Interviewer: The target is the RNA-binding domain of transcription termination factor Rho from Helicobacter pylori: YILFTGILEIMPDGYGFLRGFDGSFSDGHNDTYVSPSQIRRFALRNGDIVTGQVRSPKDQEKYYALLKIEAINYLP

The starting antibody Fv, numbered sequentially along each chain, is: VH: QITLKESGPTLVKPTQTLTLTCSFSGFSLNTPKIAVGWIRQPPGKALEWLALIDSNDKKYHTTSLKTRLTISKDTSKNQVVLTMTNMDPVDTATYYCARFDKPHIVFGYTPAIWGQGTTVTVSS VL: ELVLTQPPSVSAAPGQKVTISCSGSSSDGDYPDFSWYQQLPGTAPKLLIYDDDQRPSGIPDRFSGSKSGTSATLGITGLQTGDEADYYCGTWDDSLDEVVFGGGTELTVL

Modelled complex:
């Protein structure tokens, strides 16, 4: 797995993306998907800085996937 | 109203091939993030997922039975067909067809709507 | 390969609360969203909970789901004799691209 830190943008449908610091908040090919269940379970908010384990996109997937949250706003 | 119904033989001899058809209504397998698949349950035992096929014709099979399973669809007939080769008495089970939903743009499918099942006995 | 472990049976009296656990064997690789199914005697399973804690329309709020770490929990409050059933957890094994079920839990309402 890969560790990644990004800024959470929550979409209207309740899922989110971790955006990279070097990118913008525009929809990019390397964004990391954050599931609605992860957002609910950890009470994540728009703009939170999330560090976690990610995997690369599988065939036919567009985004990385967040597998496990390690830190929120640099706190475990 | 969404329904799924299993059809096929109820008695199969060992070594024969089982063919089961799932006929469904109330949705189309052309719809994104929808799949149809099969789960079985031996008498008194746990649920075991077998296979599913999605709207993009991508097929998924449980690893332990992959060489014995074939799944296909006929979208114009709203049907999905499962074939399982080399049947054995341990394959005696109720076989369920289900609609699987993929709620996330990553990760996979969850069986959301189930048929009533068909019992298949494998015996000499 | 992800294995889901459930207690074989649980019991409680009418009106009480019961919880059923579902523990994933994998500590790492994949993030499963758990689902829960009720199978009444002689019937097909029915979806109770999806996405860890969401109820489909028509499922009463006395059924609840939660997740902590790699374990999911189904909670049932206000137990009724009609709740006697087998309960299964389920998830997606992201490493193998497979649907996985737990071994099932038999709920008895005494």
């Amino acid at each position: 797995y890969i560790l990644f830190t990004g800024i959470l943008e929550i979409m209207p449908d309740g899922y989110g993306f971790l955006r990279g610091f070097d990118g913008s908040f525009s929809d990019g090919h390397n964004d990391t998907y954050v599931s609605p269940s992860q957002i609910r379970r950890f009470a994540l908010r728009n703009g939170d800085i999330v560090t976690g384990q990610v995997r690369s996109p599988k065939d036919q997937e567009k985004y990385y996937a967040l597998l496990k949250i390690e830190a929120i706003n640099y706190l475990p | 109203q969404i329904t799924l119904k299993e059809s096929g033989p109820t008695l199969v001899k060992p070594t024969q091939t089982l063919t089961l058809t799932c006929s469904f209504s109330g949705f189309s397998l052309n719809t994104p993030k929808i799949a149809v698949g099969w789960i079985r349950q031996p008498p008194g035992k746990a649920l075991e997922w077998l296979a599913l096929i999605d709207s993009n014709d991508k097929k998924y099979h449980t690893t332990s039975l992959k060489t014995r399973l074939t799944i296909s669809k006929d979208t114009s007939k709203n049907q999905v067909v499962l074939t399982m080769t080399n049947m054995d008495p341990v394959d005696t089970a109720t076989y369920y067809c289900a609609r699987f939903d993929k709620p996330h743009i990553v990760f996979g499918y969850t069986p959301a709507i189930w048929g009533q099942g068909t019992t298949v006995t494998v015996s000499s | 390969e992800l294995v889901l472990t459930q207690p074989p049976s649980v019991s409680a009296a009418p009106g009480q609360k019961v919880t059923i656990s579902c523990s994933g064997s994998s500590s790492d690789g994949d993030y499963p969203d758990f689902s829960w199914y009720q199978q009444l005697p002689g019937t097909a399973p029915k979806l109770l909970i999806y996405d860890d804690d969401q109820r489909p329309s028509g499922i009463p709020d006395r059924f609840s789901g939660s997740k902590s770490g790699t374990s999911a929990t189904l909670g049932i409050t206000g137990l009724q004799t009609g709740d006697e059933a087998d309960y299964y957890c389920g998830t997606w094994d992201d490493s193998l691209d497979e649907v996985v079920f737990g071994g099932g839990t038999e709920l008895t309402v005494l």

Designer: Nothing here is measured; all structures and effects on binding are a model's predictions.

Interviewer: The first swap is heavy-chain I105L, in CDR-H3. What happens?

Designer: The isoleucine lies against Rho's F17, Y33 and Y63. The mutant scores above the start and becomes the working design. Leucine keeps those contacts and reaches Rho's Y15, while the heavy-chain F107 backbone gains a hydrogen bond to Rho's E61. Branching farther from the backbone may suit this aromatic cluster.

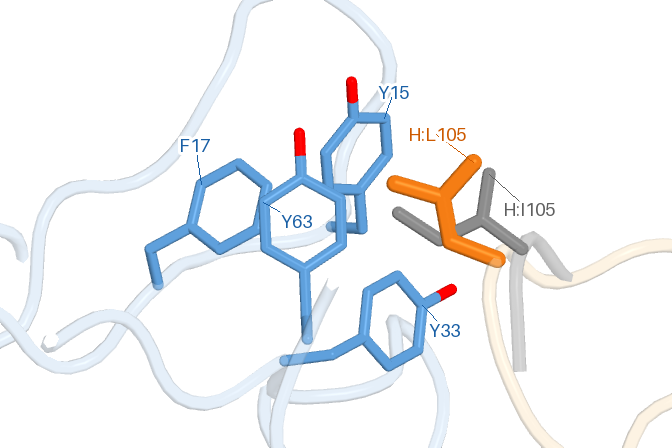
Heavy-chain I105L beside Rho's Y15, F17, Y33 and Y63, with the old side chain gray, the new one orange and target residues blue. The close-ups each come from a single predicted structure, whose polar contacts are dashed; a bond that most other predictions lack is treated as absent in the text.

Interviewer: What about heavy-chain L105Y with light-chain W92Y?

Designer: The leucine sits in that cluster, and the CDR-L3 tryptophan grazes Rho's K58. The pair scores below the working design. The heavy-chain tyrosine misses Rho's F17, the light-chain one has no stable contact, and heavy-chain F107 loses Rho's E61 and L67. A bulky ring may shift CDR-H3, but either swap could be responsible.

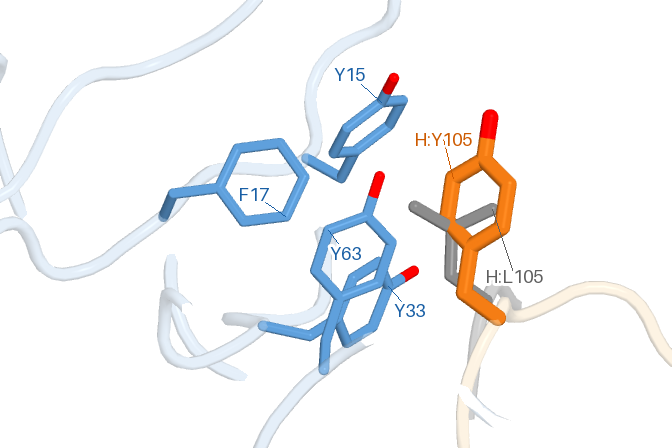
Heavy-chain L105Y beside Rho's Y15, F17, Y33 and Y63.

Interviewer: And light-chain D30Y, in CDR-L1?

Designer: The aspartate forms a salt bridge with Rho's R41, touches its F42, K68 and I69, and hydrogen-bonds to the I69 backbone. This scores below the working design. Tyrosine instead hydrogen-bonds to Rho's Q38 and leans on its L67, which probably cannot make up for losing a negative charge beside basic residues.

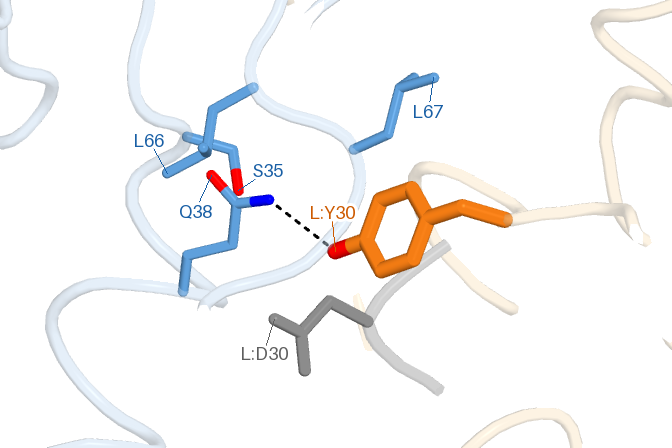
Light-chain D30Y near Rho's S35, Q38, L66 and L67, with the old binder overlaid on the new pose.

Interviewer: What does heavy-chain P103I do?

Designer: This CDR-H3 proline has no lasting contact with Rho. The mutant scores about level with the working design, so proline stays. Isoleucine finds no partner either, which may be why little changes.

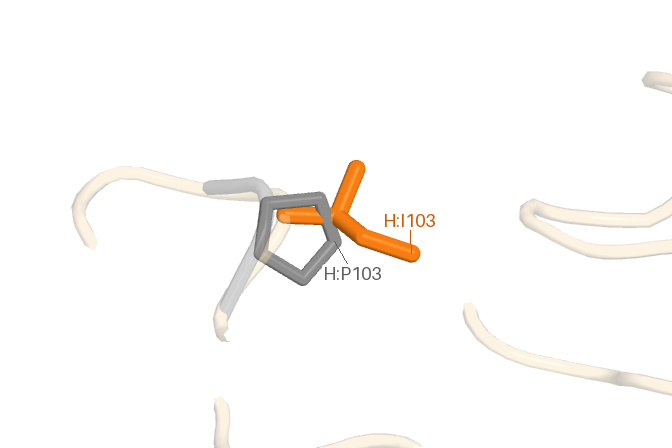
Heavy-chain P103I, with no Rho residue close enough to draw.

Interviewer: How about light-chain D94S, in CDR-L3?

Designer: The aspartate makes salt bridges with Rho's R55 and K58, and its backbone hydrogen-bonds to that lysine. The mutant scores far below the working design. It cannot be placed reliably on Rho, so its contacts are unknown. Serine has no charge, suggesting that those bridges anchor the interface.

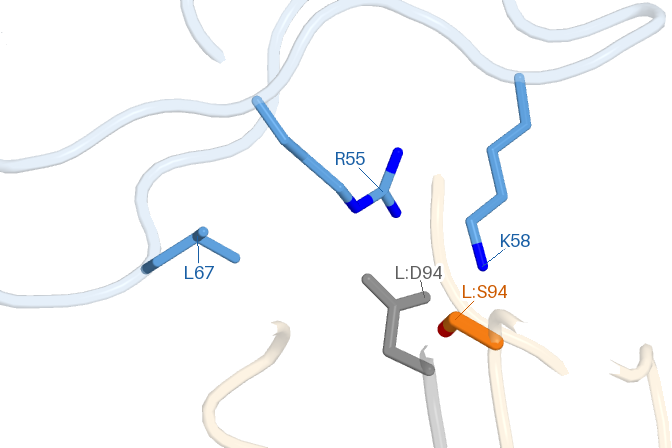
Light-chain D94S with Rho's R55, K58 and L67.

Interviewer: Suppose heavy-chain K58R, L105I and A112F come together?

Designer: The CDR-H2 lysine brushes Rho's D59 and Q60, the leucine meets the aromatic cluster, and the CDR-H3 alanine has no regular partner. The result is roughly a tie, and the working design stands. Arginine forms a salt bridge with Rho's D59, isoleucine misses Rho's F17, and phenylalanine finds no steady hold. Gains and losses may cancel.

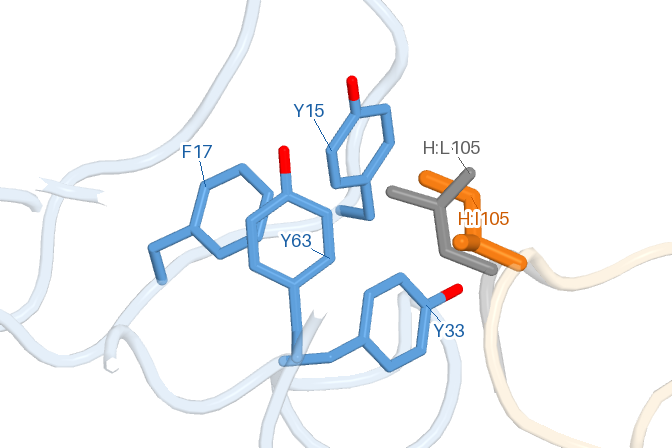
Heavy-chain L105I beside Rho's Y15, F17, Y33 and Y63.

Interviewer: And heavy-chain L105P, V106S and F107W?

Designer: Alongside the leucine's aromatic contacts, the valine touches Rho's Y33, E61 and A65, and the phenylalanine rests on its A65 and L67. This mutant scores far below the working design, and no trustworthy pose emerges. Proline restricts the backbone, serine removes hydrophobic surface and tryptophan adds bulk; any of these could spoil the fit.

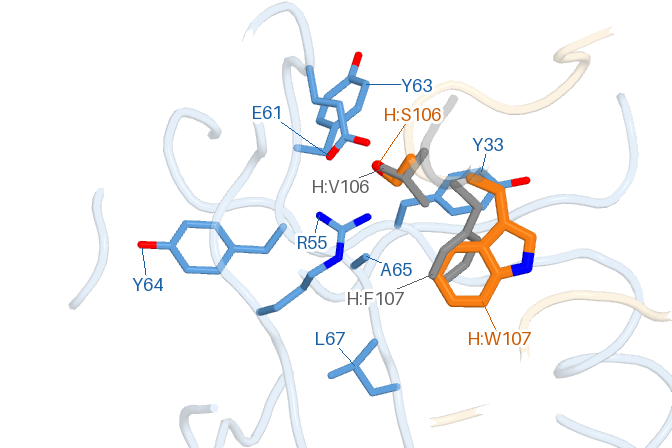
Heavy-chain V106S and F107W with Rho residues including Y33, E61, A65 and L67.

Interviewer: What of heavy-chain S28P and P32S with light-chain P32A?

Designer: These sit in CDR-H1 and CDR-L1, none in steady contact with Rho. The mutant scores above the working design, and all three swaps carry forward. The new residues make no stable contacts either, and heavy-chain L105 even loses Rho's F17, so contacts don't explain the gain. Loop shape or flexibility might.

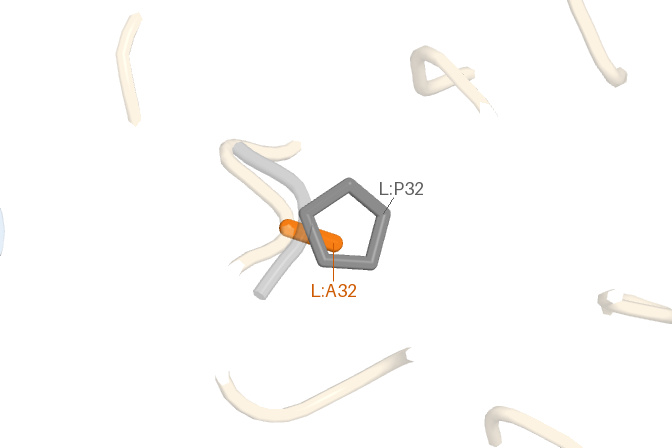
Light-chain P32A, with no Rho residue near enough to show.

Interviewer: How do heavy-chain D54N and K58R fare?

Designer: In CDR-H2, the aspartate has no settled contact and the lysine skims Rho's D59. The pair scores about even with the working design and is not kept. Asparagine grazes Rho's Q60 and arginine pairs with its D59, but light-chain D30 loses its packing against Rho's K68, perhaps offsetting that.

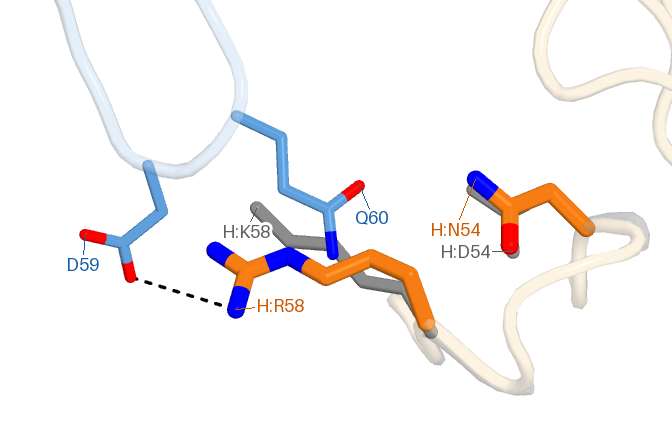
Heavy-chain K58R and D54N near Rho's D59 and Q60.

Interviewer: And heavy-chain K58R with P103I?

Designer: Again the lysine only skims Rho's D59, and the proline lacks a partner. This probably scores below the working design, which stays. Arginine hydrogen-bonds to the backbone of Rho's D59, while isoleucine remains unengaged. Heavy-chain H104 and V106 lose Rho's P36 and E61 respectively, hinting at a shifted CDR-H3.

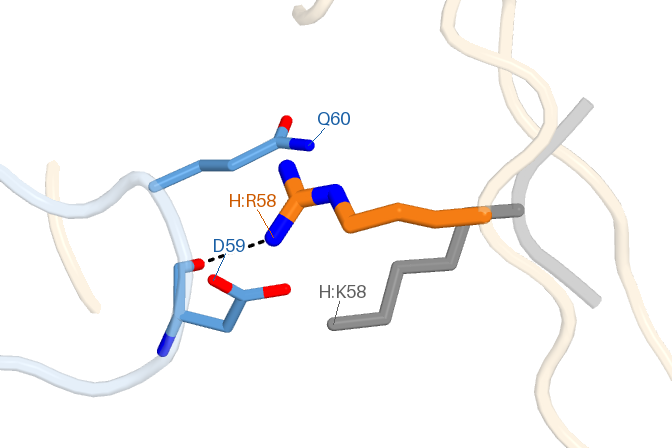
Heavy-chain K58R near Rho's D59 and Q60.

Interviewer: What about heavy-chain D54N with P103I?

Designer: Neither original residue consistently touches Rho. Together the swaps score below the working design. The new asparagine brushes Rho's Q60 and heavy-chain N56 hydrogen-bonds to it, but light-chain D51 loses its salt bridge to Rho's R40. The antibody may settle differently, though the cause is unclear.

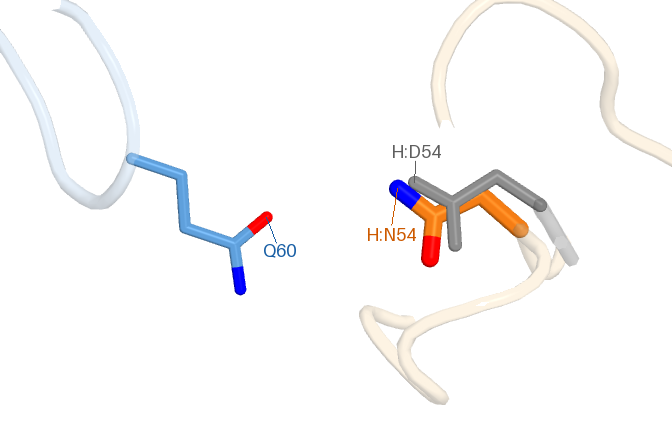
Heavy-chain D54N near Rho's Q60.

Interviewer: What happens with heavy-chain H104K and light-chain D30Q?

Designer: The CDR-H3 histidine hydrogen-bonds to Rho's Y33 and nestles against that ring and Rho's P36. The aspartate now pairs with Rho's K68, its backbone bonding to Rho's R41. The mutant scores below the working design. Lysine touches Rho's Y33 and S35 without the hydrogen bond, and glutamine holds no stable contact. Either loss could matter; the second echoes light-chain D30Y.

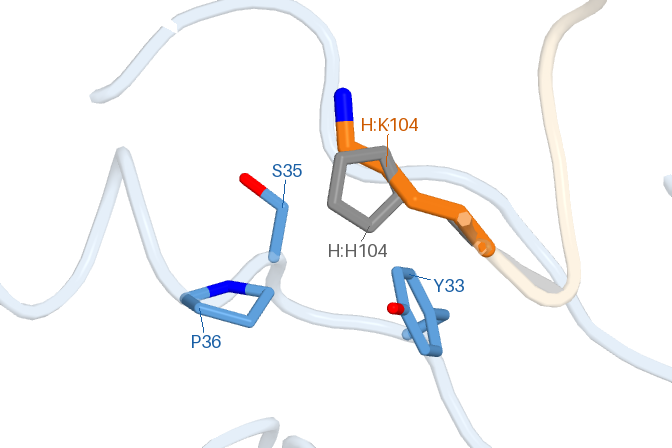
Heavy-chain H104K beside Rho's Y33, S35 and P36.

Interviewer: And heavy-chain K58R with light-chain G29A?

Designer: The lysine just reaches Rho's D59, and the CDR-L1 glycine has no regular contact. This pair scores above the working design and replaces it. Arginine rests against Rho's Q60, while alanine has no partner. Light-chain D30 loses packing against Rho's K68, and light-chain D51 its bridge to Rho's R40, so contacts hardly explain the gain. Alanine may steady its loop, but neither swap appears alone.

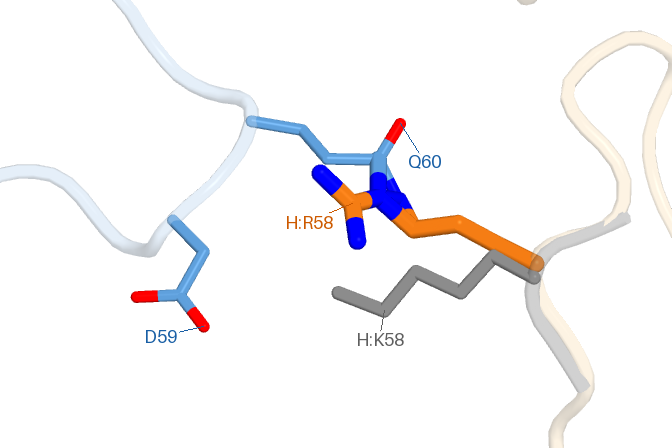
Heavy-chain K58R beside Rho's D59 and Q60.

Interviewer: How about light-chain Y31F and D33E?

Designer: In CDR-L1, the tyrosine leans on Rho's L67 and the aspartate hydrogen-bonds to its S37. The result scores below the working design. Phenylalanine keeps the contact, while glutamate bonds to Rho's S35 instead. Some salt bridges return, but heavy-chain V106 and F107 lose Rho's E61. The longer acid may nudge the pose, though the missing hydroxyl could also matter.

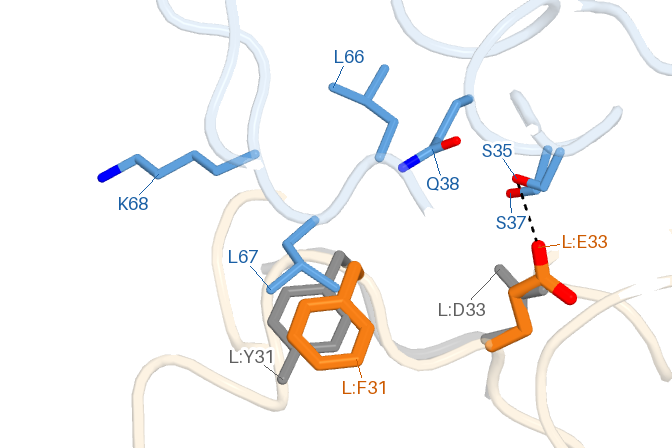
Light-chain Y31F and D33E with Rho residues including S35, S37 and L67.

Interviewer: And heavy-chain N56D and R58N with light-chain Q54I?

Designer: The CDR-H2 asparagine has no firm contact, the arginine meets Rho's Q60, and the CDR-L2 glutamine lies against Rho's R40. The mutant scores about the same as the working design and is set aside. The new aspartate stays unengaged, asparagine hydrogen-bonds to Rho's Q60, and isoleucine still touches its R40. Keeping the same partners may explain the tie.

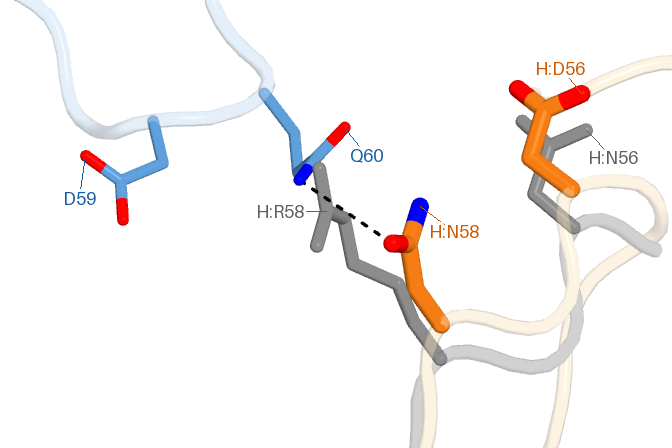
Heavy-chain R58N and N56D near Rho's D59 and Q60.

Interviewer: Which design comes out best overall?

Designer: The one carrying heavy-chain S28P, P32S, K58R and I105L with light-chain G29A and P32A. It scores far above the start, and its interface is predicted with moderate confidence: VH: QITLKESGPTLVKPTQTLTLTCSFSGFPLNTSKIAVGWIRQPPGKALEWLALIDSNDRKYHTTSLKTRLTISKDTSKNQVVLTMTNMDPVDTATYYCARFDKPHLVFGYTPAIWGQGTTVTVSS VL: ELVLTQPPSVSAAPGQKVTISCSGSSSDADYADFSWYQQLPGTAPKLLIYDDDQRPSGIPDRFSGSKSGTSATLGITGLQTGDEADYYCGTWDDSLDEVVFGGGTELTVL

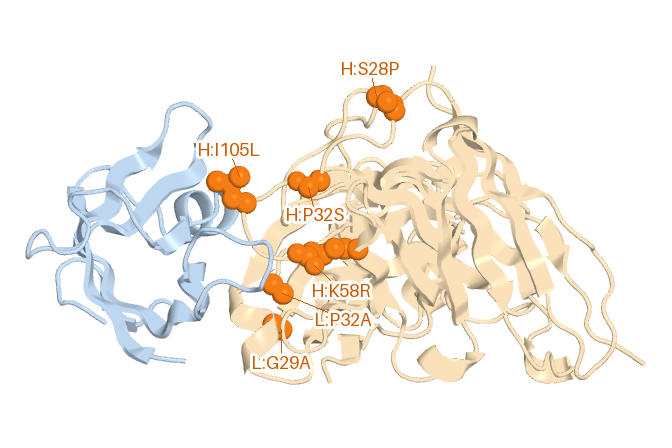
The whole final complex, with Rho pale blue, the antibody pale orange and side chains that differ from the start as orange spheres.

Interviewer: So what does this target want from a binder?

Designer: The predictions favor a hydrophobic CDR-H3 supported by an acidic light chain. Heavy-chain L105 meets Rho's Y15, Y33 and Y63, heavy-chain V106 and F107 extend that patch to Rho's A65 and L67, and heavy-chain H104 hydrogen-bonds to Rho's Y33.

They also favor aspartate at light-chain 94, facing Rho's R55 and K58, and at light-chain 30, facing its R41. Light-chain D33, D53 and D97 engage Rho's S37, R40 and K58 respectively, though no mutant isolates them. Heavy-chain 58 and light-chain 54 look more tolerant, and loop positions without direct contacts may help in combination.

The modelled results argue against removing the charge at light-chain 94 or 30, or rebuilding heavy-chain 105 to 107 at once. Less certainly, since each comes with another swap, they discourage tyrosine at heavy-chain 105, lysine at heavy-chain 104 and glutamate at light-chain 33.